Student: An arginine near the end of a helix stands out at this site on the bacterial protein TonB, with two loops nearby. What does a minibinder need to hold on there?

The target is: MKALKVLLVFGFTYLLSGSLFSADKGYLEDGTTVVEVARVSFPAPEFPRRALRLGVEGTVRLEFDIAADGSVLDPYVVESNPPGVFDRNAIKAVRKALYEPPTYNGASVKVNNVQIDLTFKLD

The 63-residue starting binder is: NYEEAMKMKERLEEEFIKKFFEFDEDENGGSPNDKDKLKFQLYMQKIQYFQKYFKEYEEKEKQ

This is the structural model for those sequences.
């Protein structure tokens, strides 16, 4: 009865536009033009056995390029905490990831310097 | 200060990695006990504290 006016004030739109739409992004060859990229598939990284048994969690920050066909190029670890524990498993996972072929102004493009964080958490 | 915090974080990271890869499960009966797991969790909490400090410091320098 009285709730219809609240729904028309864009309250619903505000809730939908929250942090649910965090996108990966990188740059064109000019180093300044931002291009958003979308994941098609990103396999879950394997949790290292020793870390699992010792109850160790961590994060790995990766940087890579995305080729015009959507494949991941030249991934490397920018930073990890703890260092050296999760790095290999993170790299292995991102090498198998696939993105939608990036476009800019209707043309196929390579996107550079995409950074993402991978979190290794235990339940 | 920033340089001292960085040296402390690096020292903690080195100690963590050494103990993590040197942990001898055979001497501990094949599985880490709760005391061992707590030790590694405390190391990680201290390292994460420094990581947050440096992230906040870097954000302030961009302003």
């Amino acid at each position: 009865m009285k709730a219809l006016k609240v729904l028309l004030v864009f309250g619903f739109t505000y809730l939908l536009s929250g942090s649910l739409f965090s996108a990966d992004k990188g740059y064109l060859e000019d180093g300044t033009t931002v291009v958003e990229v979308a994941r098609v598939s990103f396999p879950a990284p394997e949790f290292p056995r020793r870390a699992l048994r010792l109850g160790v969690e961590g994060t790995v920050r990766l940087e890579f390029d995305i080729a015009a066909d959507g494949s991941v190029l030249d991934p490397y670890v920018v930073e990890s905490n703890p260092p050296g524990v999760f790095d290999r498993n993170a790299i292995k996972a991102v090498r198998k990831a696939l993105y939608e072929p990036p476009t800019y102004n209707g043309a196929s493009v390579k996107v550079n310097n995409v950074q993402i964080d991978l979190t290794f958490k235990l339940d | 200060n920033y340089e001292e915090a960085m040296k402390m974080k690096e020292r903690l990271e080195e100690e963590f990695i050494k103990k993590f890869f040197e942990f001898d499960e055979d001497e501990n009966g094949g599985s880490p006990n709760d005391k061992d797991k707590l030790k590694f969790q405390l190391y990680m909490q201290k390292i994460q504290y420094f990581q947050k400090y440096f992230k906040e410091y870097e954000e302030k320098e961009k302003q």

Tutor: Structures and outcomes here are computed rather than measured, with each effect coming from a comparison of predicted interfaces. Every trial is judged against the best design so far, called the parent.

Student: Does Phe21Tyr/Glu25Met, in the binder's first helix and the following loop, help or hurt?

Tutor: The old contacts are unknown, since the starting binder cannot be placed reliably. The pair is predicted to help and becomes the parent. Tyr21 lies against target Arg50, and Met25 against target Arg53 and Leu54. Both may suit the nonpolar parts of those side chains, though neither change is isolated.

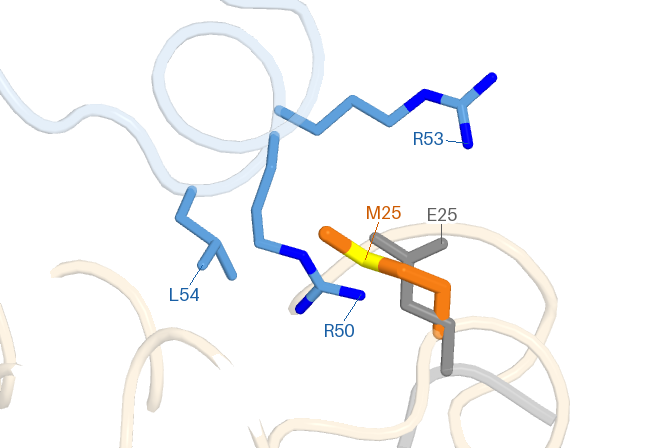
Glu25Met, with the old side chain gray, the new one orange, and target Arg50, Arg53 and Leu54 blue. Each close-up shows one of several predicted models, with close polar atoms joined by dashes; the description keeps to bonds found in a majority of the models.

Student: Binder Ile17 touches target Pro83, and Pro32, in the second helix, meets target Arg53 and Leu54. Binder Phe20 nestles among target Arg50, Ala51, Leu54, Val56 and Val85, with a backbone hydrogen bond to that arginine. What should Ile17Leu/Phe20Asn/Pro32Asp do?

Tutor: It is expected to diminish binding, so the parent stays. No dependable pose remains. Putting polar asparagine into a largely hydrophobic patch is a plausible cause, but the other changes may contribute.

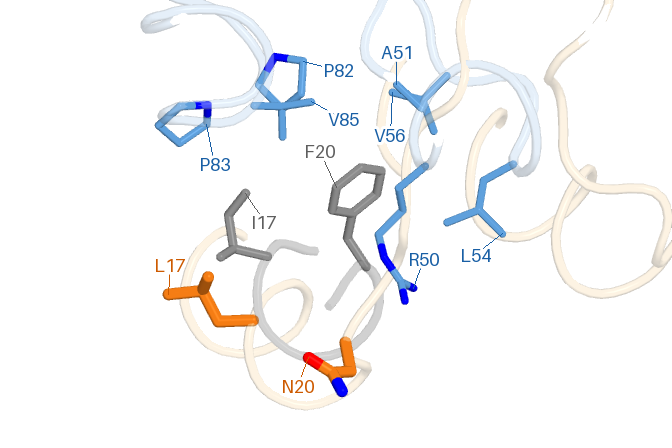
Phe20Asn and Ile17Leu overlaid on the parent's pose, near target Arg50, Leu54, Val56, Pro83 and Val85.

Student: In the first helix, Phe16 rests on target Val56 and Pro82. Does Phe16Leu weaken or strengthen the grip?

Tutor: It weakens the predicted grip and is dropped. The binder's placement becomes uncertain. Leucine is still hydrophobic, so the ring's size or flat shape probably matters.

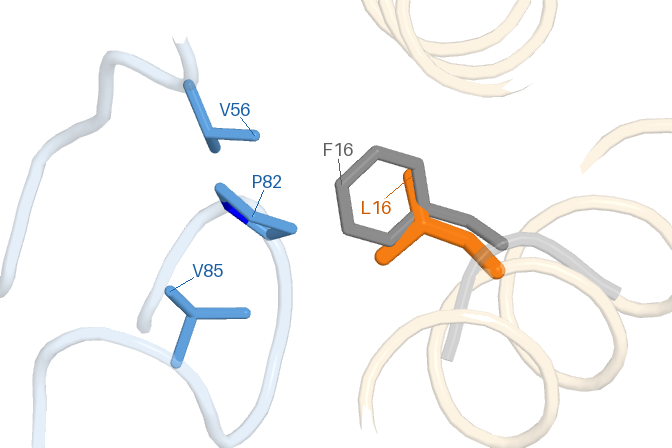
Phe16Leu beside target Val56, Pro82 and Val85.

Student: Gln48, in the second helix, only grazes target Asn81. Does Gln48Asn weaken or strengthen the association?

Tutor: It strengthens the modelled association and is kept. Asn48 hydrogen-bonds to Asn81, probably because the shorter side chain positions its amide better. Hydrogen bonds also appear from binder Tyr21 to the backbone of target Gly84, and from binder Gln51 to target Glu79.

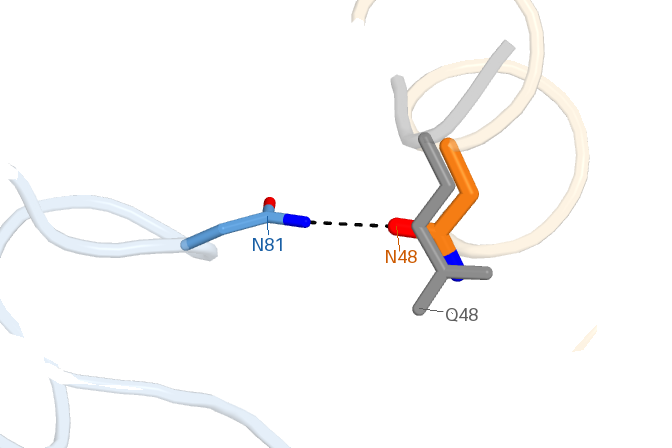
Gln48Asn beside target Asn81.

Student: Binder Tyr21 now links target Arg50 and Gly84, while binder Glu13 touches target Pro83 and binder Gln41 skims target Gly55. Does Glu13Gln/Tyr21Ala/Gln41Asn help or hurt?

Tutor: It is predicted to hurt greatly, and the parent stands. Gln13 still meets Pro83, but Asn41 has no lasting contact, Ala21 hardly reaches Arg50, and binder Met25 leaves target Leu54. Losing tyrosine's ring and hydrogen bond may explain much of this.

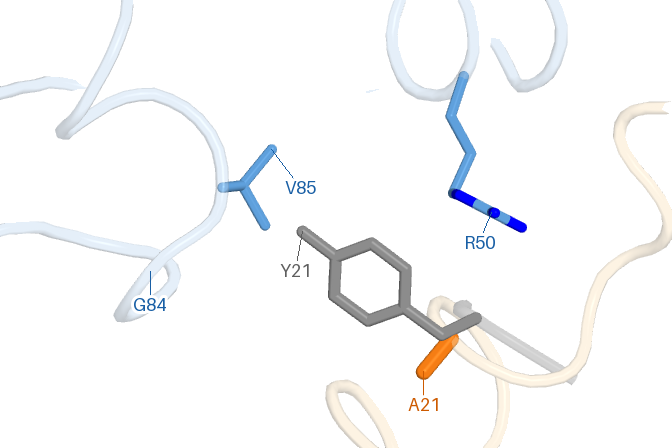
Tyr21Ala with target Arg50, Gly84 and Val85.

Student: In the binder's loop, Phe23 covers target Leu54 and makes a backbone hydrogen bond to target Arg50, as Gly30 does to target Arg53. What is the expected effect of Phe23Ser/Gly30Ile?

Tutor: Binding is expected to fall sharply, so neither is kept. The pose is unresolved. Serine removes a broad packing surface, and branched isoleucine may forbid a turn that glycine allows. Either could be responsible.

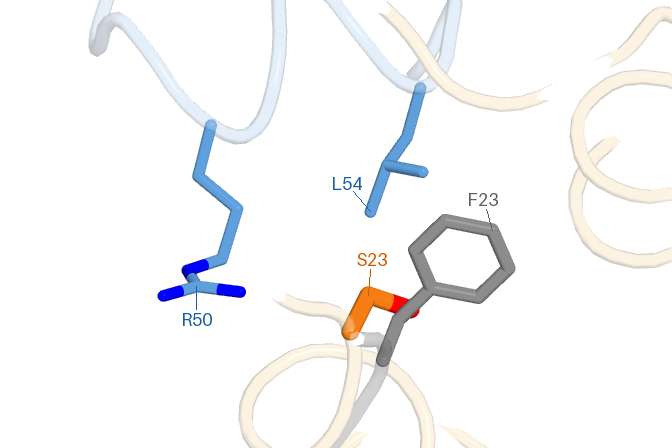
Phe23Ser with target Arg50 and Leu54.

Student: Asn33 and Tyr43, in the second helix, have no consistent target contact. Does Asn33Leu/Tyr43Leu loosen or tighten the grip?

Tutor: It tightens the computed grip, giving a new parent. Neither leucine engages the target steadily, although binder Tyr21 gains a backbone hydrogen bond to target Arg50. The contacts offer no direct explanation.

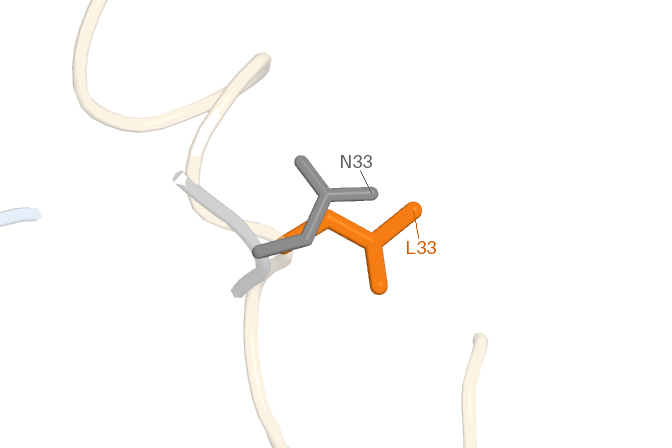
Asn33Leu, with no target residue near enough to draw.

Student: Binder Pro32 sits against target Arg53 and Leu54, while binder Tyr53, farther along the second helix, has no regular partner. Does Pro32Lys/Tyr53Lys weaken or strengthen the association?

Tutor: It does neither appreciably in the prediction, so the parent stays. Neither lysine holds the target. The backbone bonds from binder Tyr21 and Gly30 vanish, as does Met25's contact with target Leu54. However, target Arg53 gains a backbone bond from binder Glu27 and packing from binder Leu33, which may compensate.

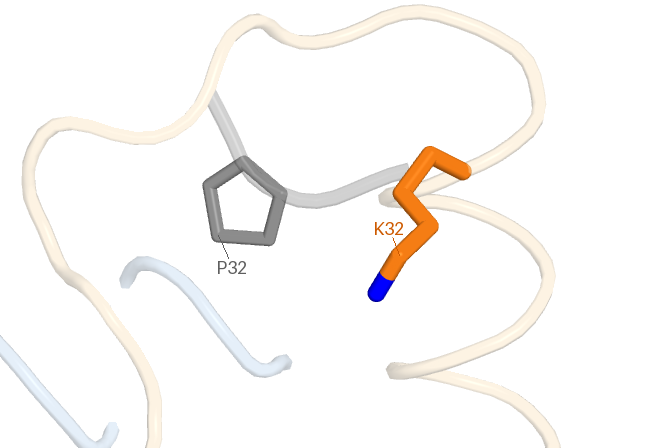
Pro32Lys, with the old binder overlaid on the new pose and no target residue within drawing range.

Student: Back at binder Phe23, which meets target Arg50 and Leu54, does Phe23Trp help or hurt?

Tutor: It hurts predicted binding and is set aside. Tryptophan keeps both contacts, but binder Tyr21 loses its hydrogen bonds to target Arg50 and Gly84, and binder Met25 comes off Arg50. The larger ring may displace its neighbours.

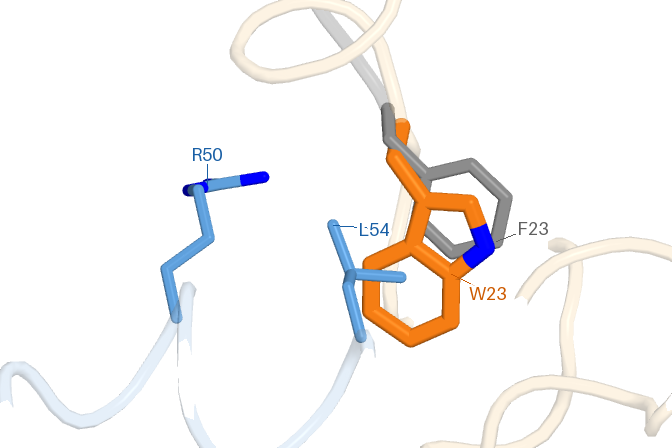
Phe23Trp with target Arg50 and Leu54.

Student: Phe40, in the second helix, touches target Leu54 and Val56. Binder Pro32 still meets target Arg53 and Leu54, and first-helix Glu14 has no steady partner. What should Glu14Lys/Pro32Lys/Phe40Leu do?

Tutor: It is expected to enhance binding, and all three carry forward. Leu40 keeps Leu54, while the lysines make no lasting contact. Target Arg53 gains packing from binder Phe23 and a backbone bond from binder Glu27. Binder Tyr21 loses both hydrogen bonds, and Met25 leaves target Leu54. This mixed exchange singles out no cause.

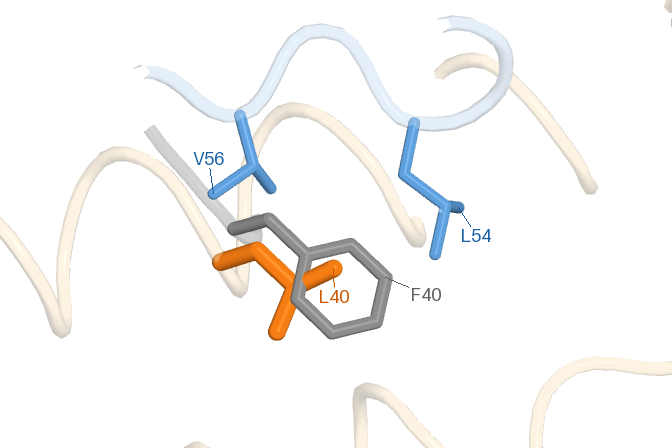
Phe40Leu with target Leu54 and Val56.

Student: Binder Glu13 lies on target Pro83, while binder Tyr21 and Phe23 together cover target Arg50, Arg53 and Leu54. Does Glu13Trp/Tyr21Asp/Phe23Ser weaken or strengthen the grip?

Tutor: It greatly weakens the predicted grip and is discarded. No trustworthy placement emerges. Removing two rings probably strips away packing, consistent with earlier losses involving these positions, though the bulky tryptophan could also interfere.

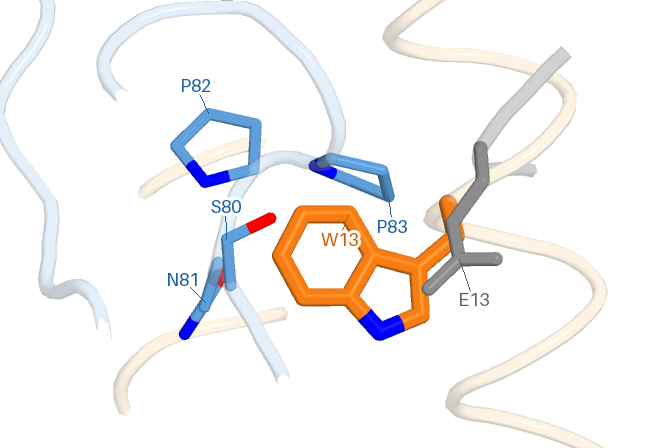
Glu13Trp with target Ser80, Asn81, Pro82 and Pro83.

Student: In this parent, second-helix Gln51 leans on target Asn81 and hydrogen-bonds to it. Does Gln51Asn weaken or strengthen the association?

Tutor: It weakens the modelled association, so glutamine stays. Asn51 only brushes Asn81, and binder Phe23 loses target Arg53. The shortening that suits position 48 apparently leaves this amide out of reach.

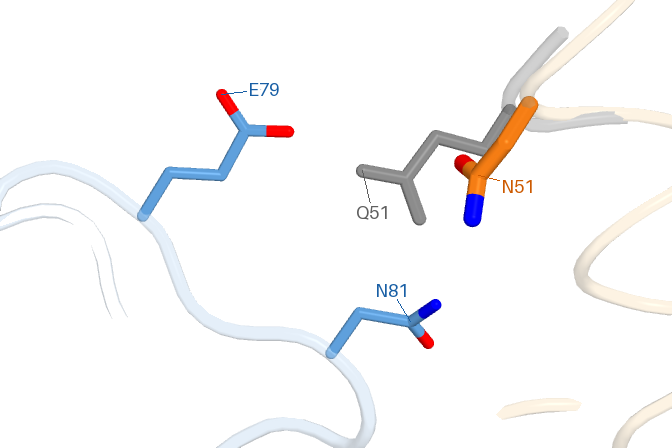
Gln51Asn with target Glu79 and Asn81.

Student: Binder Glu27 has a backbone bond to target Arg53, while target Asn81 is grazed by binder Ile47 and hydrogen-bonded by binder Asn48. Does Glu27Leu/Ile47Val/Asn48Asp help or hurt?

Tutor: It is predicted to hurt badly and is not kept. The pose is too uncertain to read. Aspartate lacks asparagine's side-chain hydrogen donor, and leucine removes a negative charge near an arginine, but these remain possible causes only.

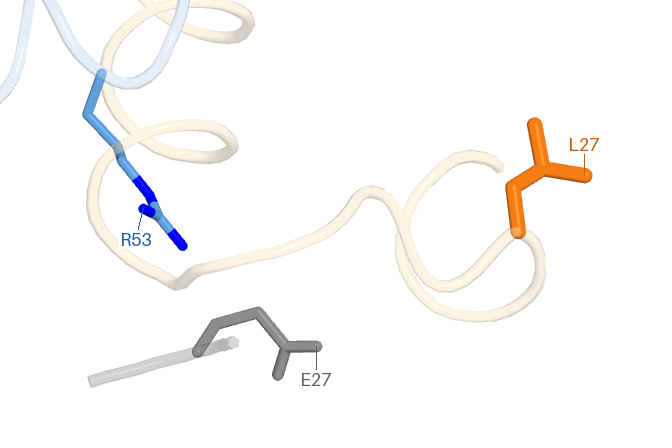
Glu27Leu overlaid on the parent's pose, beside target Arg53.

Student: Binder Phe16 meets target Val56 and Pro82, and second-helix Met44 shares that proline. What is the expected effect of Phe16Tyr/Met44Tyr?

Tutor: Binding is expected to diminish, leaving the parent in place. Both tyrosines retain the old contacts, and Tyr44 adds target Asn81, but binder Gln51 stops packing there. Crowding or poorly accommodated hydroxyls might outweigh the added contact.

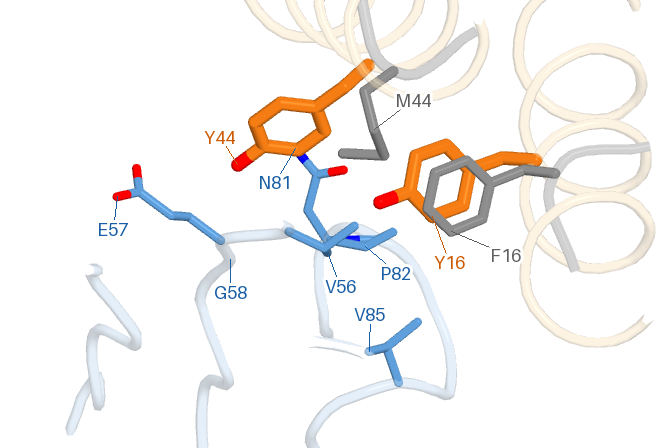
Met44Tyr and Phe16Tyr near target Val56, Asn81 and Pro82.

Student: Binder Ile17 rests on target Pro83. In the second helix, Asp36 skims target Leu54 and Gln41 has no stable contact. Does Ile17Leu/Asp36Val/Gln41Lys loosen or tighten the grip?

Tutor: It tightens the predicted grip and becomes the parent. Yet Leu17 only brushes target Pro83 and Val85, Val36 still skims Leu54, Lys41 finds no regular partner, and binder Phe23 loses target Arg53. The contacts do not explain the gain.

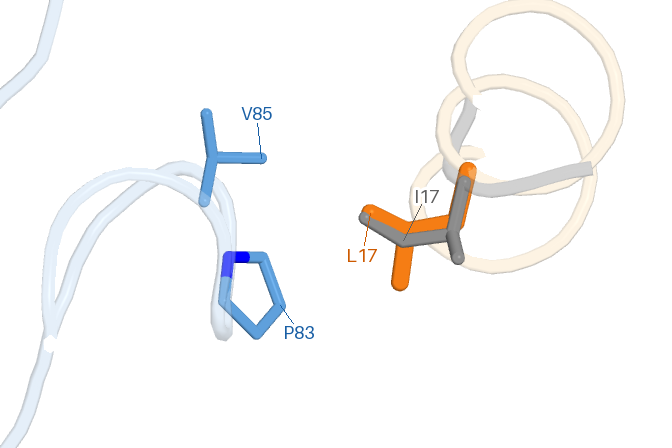
Ile17Leu with target Pro83 and Val85.

Student: Given that light touch on target Pro83 and Val85, does the reversal Leu17Ile weaken or strengthen the association?

Tutor: The computed association is about the same, so leucine stays. Isoleucine restores packing against Pro83, but either seems acceptable. The preceding gain therefore probably comes from Asp36Val, Gln41Lys or both.

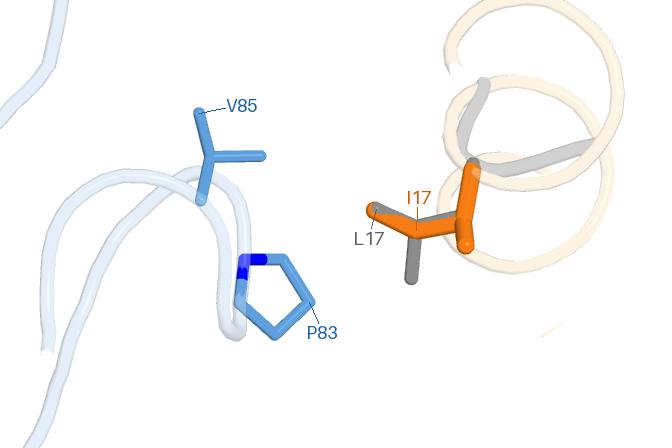
Leu17Ile with target Pro83 and Val85.

Student: Leu42, in the second helix, makes no persistent target contact. Does Leu42Glu help or hurt?

Tutor: Neither, as predicted binding hardly shifts and the parent is retained. Glu42 also stays off the target, which probably explains the tolerance. Binder Lys55 comes near the likewise positive target Arg61, without evident cost.

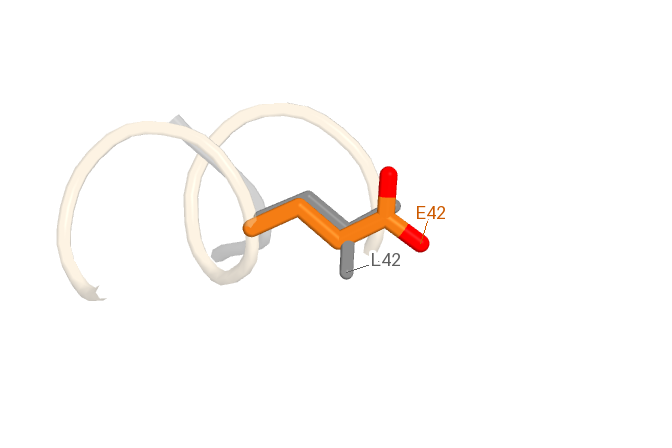
Leu42Glu, with no target residue close enough to show.

Student: Binder Tyr21 lies on target Arg50. Binder Met25 spans target Arg50 and Arg53, with a backbone bond to the latter. What should Tyr21Lys/Met25Asp do?

Tutor: It is expected to diminish binding and is dropped. Asp25 forms a salt bridge with Arg53, and binder Leu17 settles on target Pro83, but Lys21 scarcely reaches Arg50. Binder Glu27 loses its backbone bond, and binder Leu40 loses a contact it has in this parent with target Val56. The charge pair apparently cannot repay those losses.

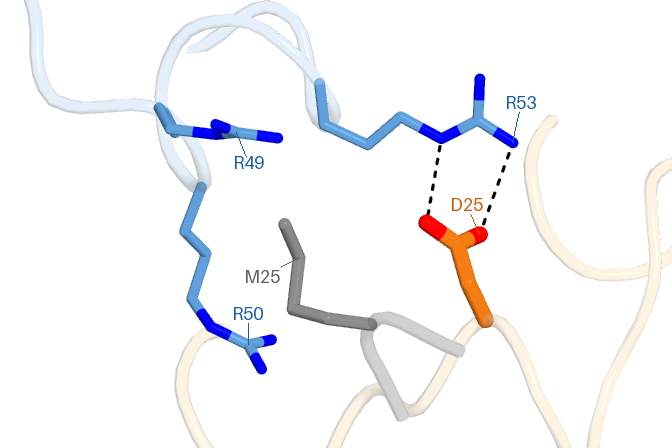
Met25Asp with target Arg49, Arg50 and Arg53.

Student: Which design comes out best overall?

Tutor: The one combining Phe21Tyr/Glu25Met, Gln48Asn, Asn33Leu/Tyr43Leu, Glu14Lys/Pro32Lys/Phe40Leu and Ile17Leu/Asp36Val/Gln41Lys. It is predicted to bind far better than the start, with a confidently modelled interface.

Its sequence is: NYEEAMKMKERLEKEFLKKFYEFDMDENGGSKLDKVKLKLKLLMQKINYFQKYFKEYEEKEKQ

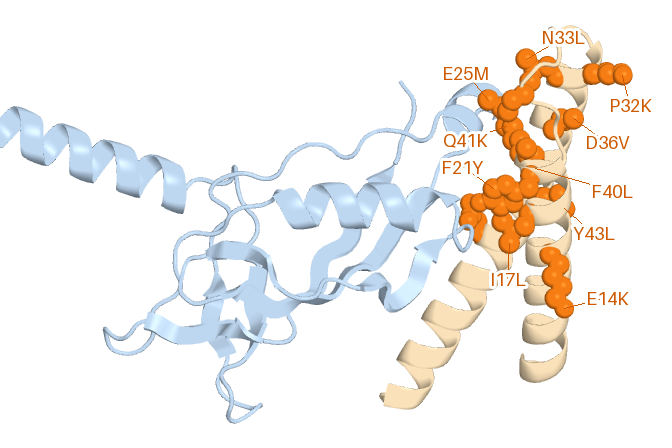
The whole final complex, with the target pale blue, the binder pale orange, and side chains that differ from the start as orange spheres.

Student: So what does this target want from a binder?

Tutor: The predictions favor fitted hydrophobic packing edged with hydrogen bonds. Binder Phe20 sits centrally, among target Arg50, Ala51, Leu54, Val56 and Val85. Around it, binder Phe16, Leu40 and Met44 together cover target Leu54, Val56 and Pro82, while binder Glu13 and Lys37 lean on target Pro83 and Leu54 respectively.

Along the target helix bearing Arg50 and Arg53, they favor rings at binder positions 21 and 23 and methionine at 25, with Leu33 alongside. Binder residues 20, 23, 25 and 27 hold those arginines through backbone hydrogen bonds. Near target Asn81, amide length matters, with asparagine preferred at binder position 48 and glutamine at 51.

They disfavor leucine at binder position 16 and tryptophan at 23, so hydrophobicity alone is not enough. They also argue against replacing the interface rings with small or polar residues, or trading packing for a salt bridge, though that evidence comes from combined changes.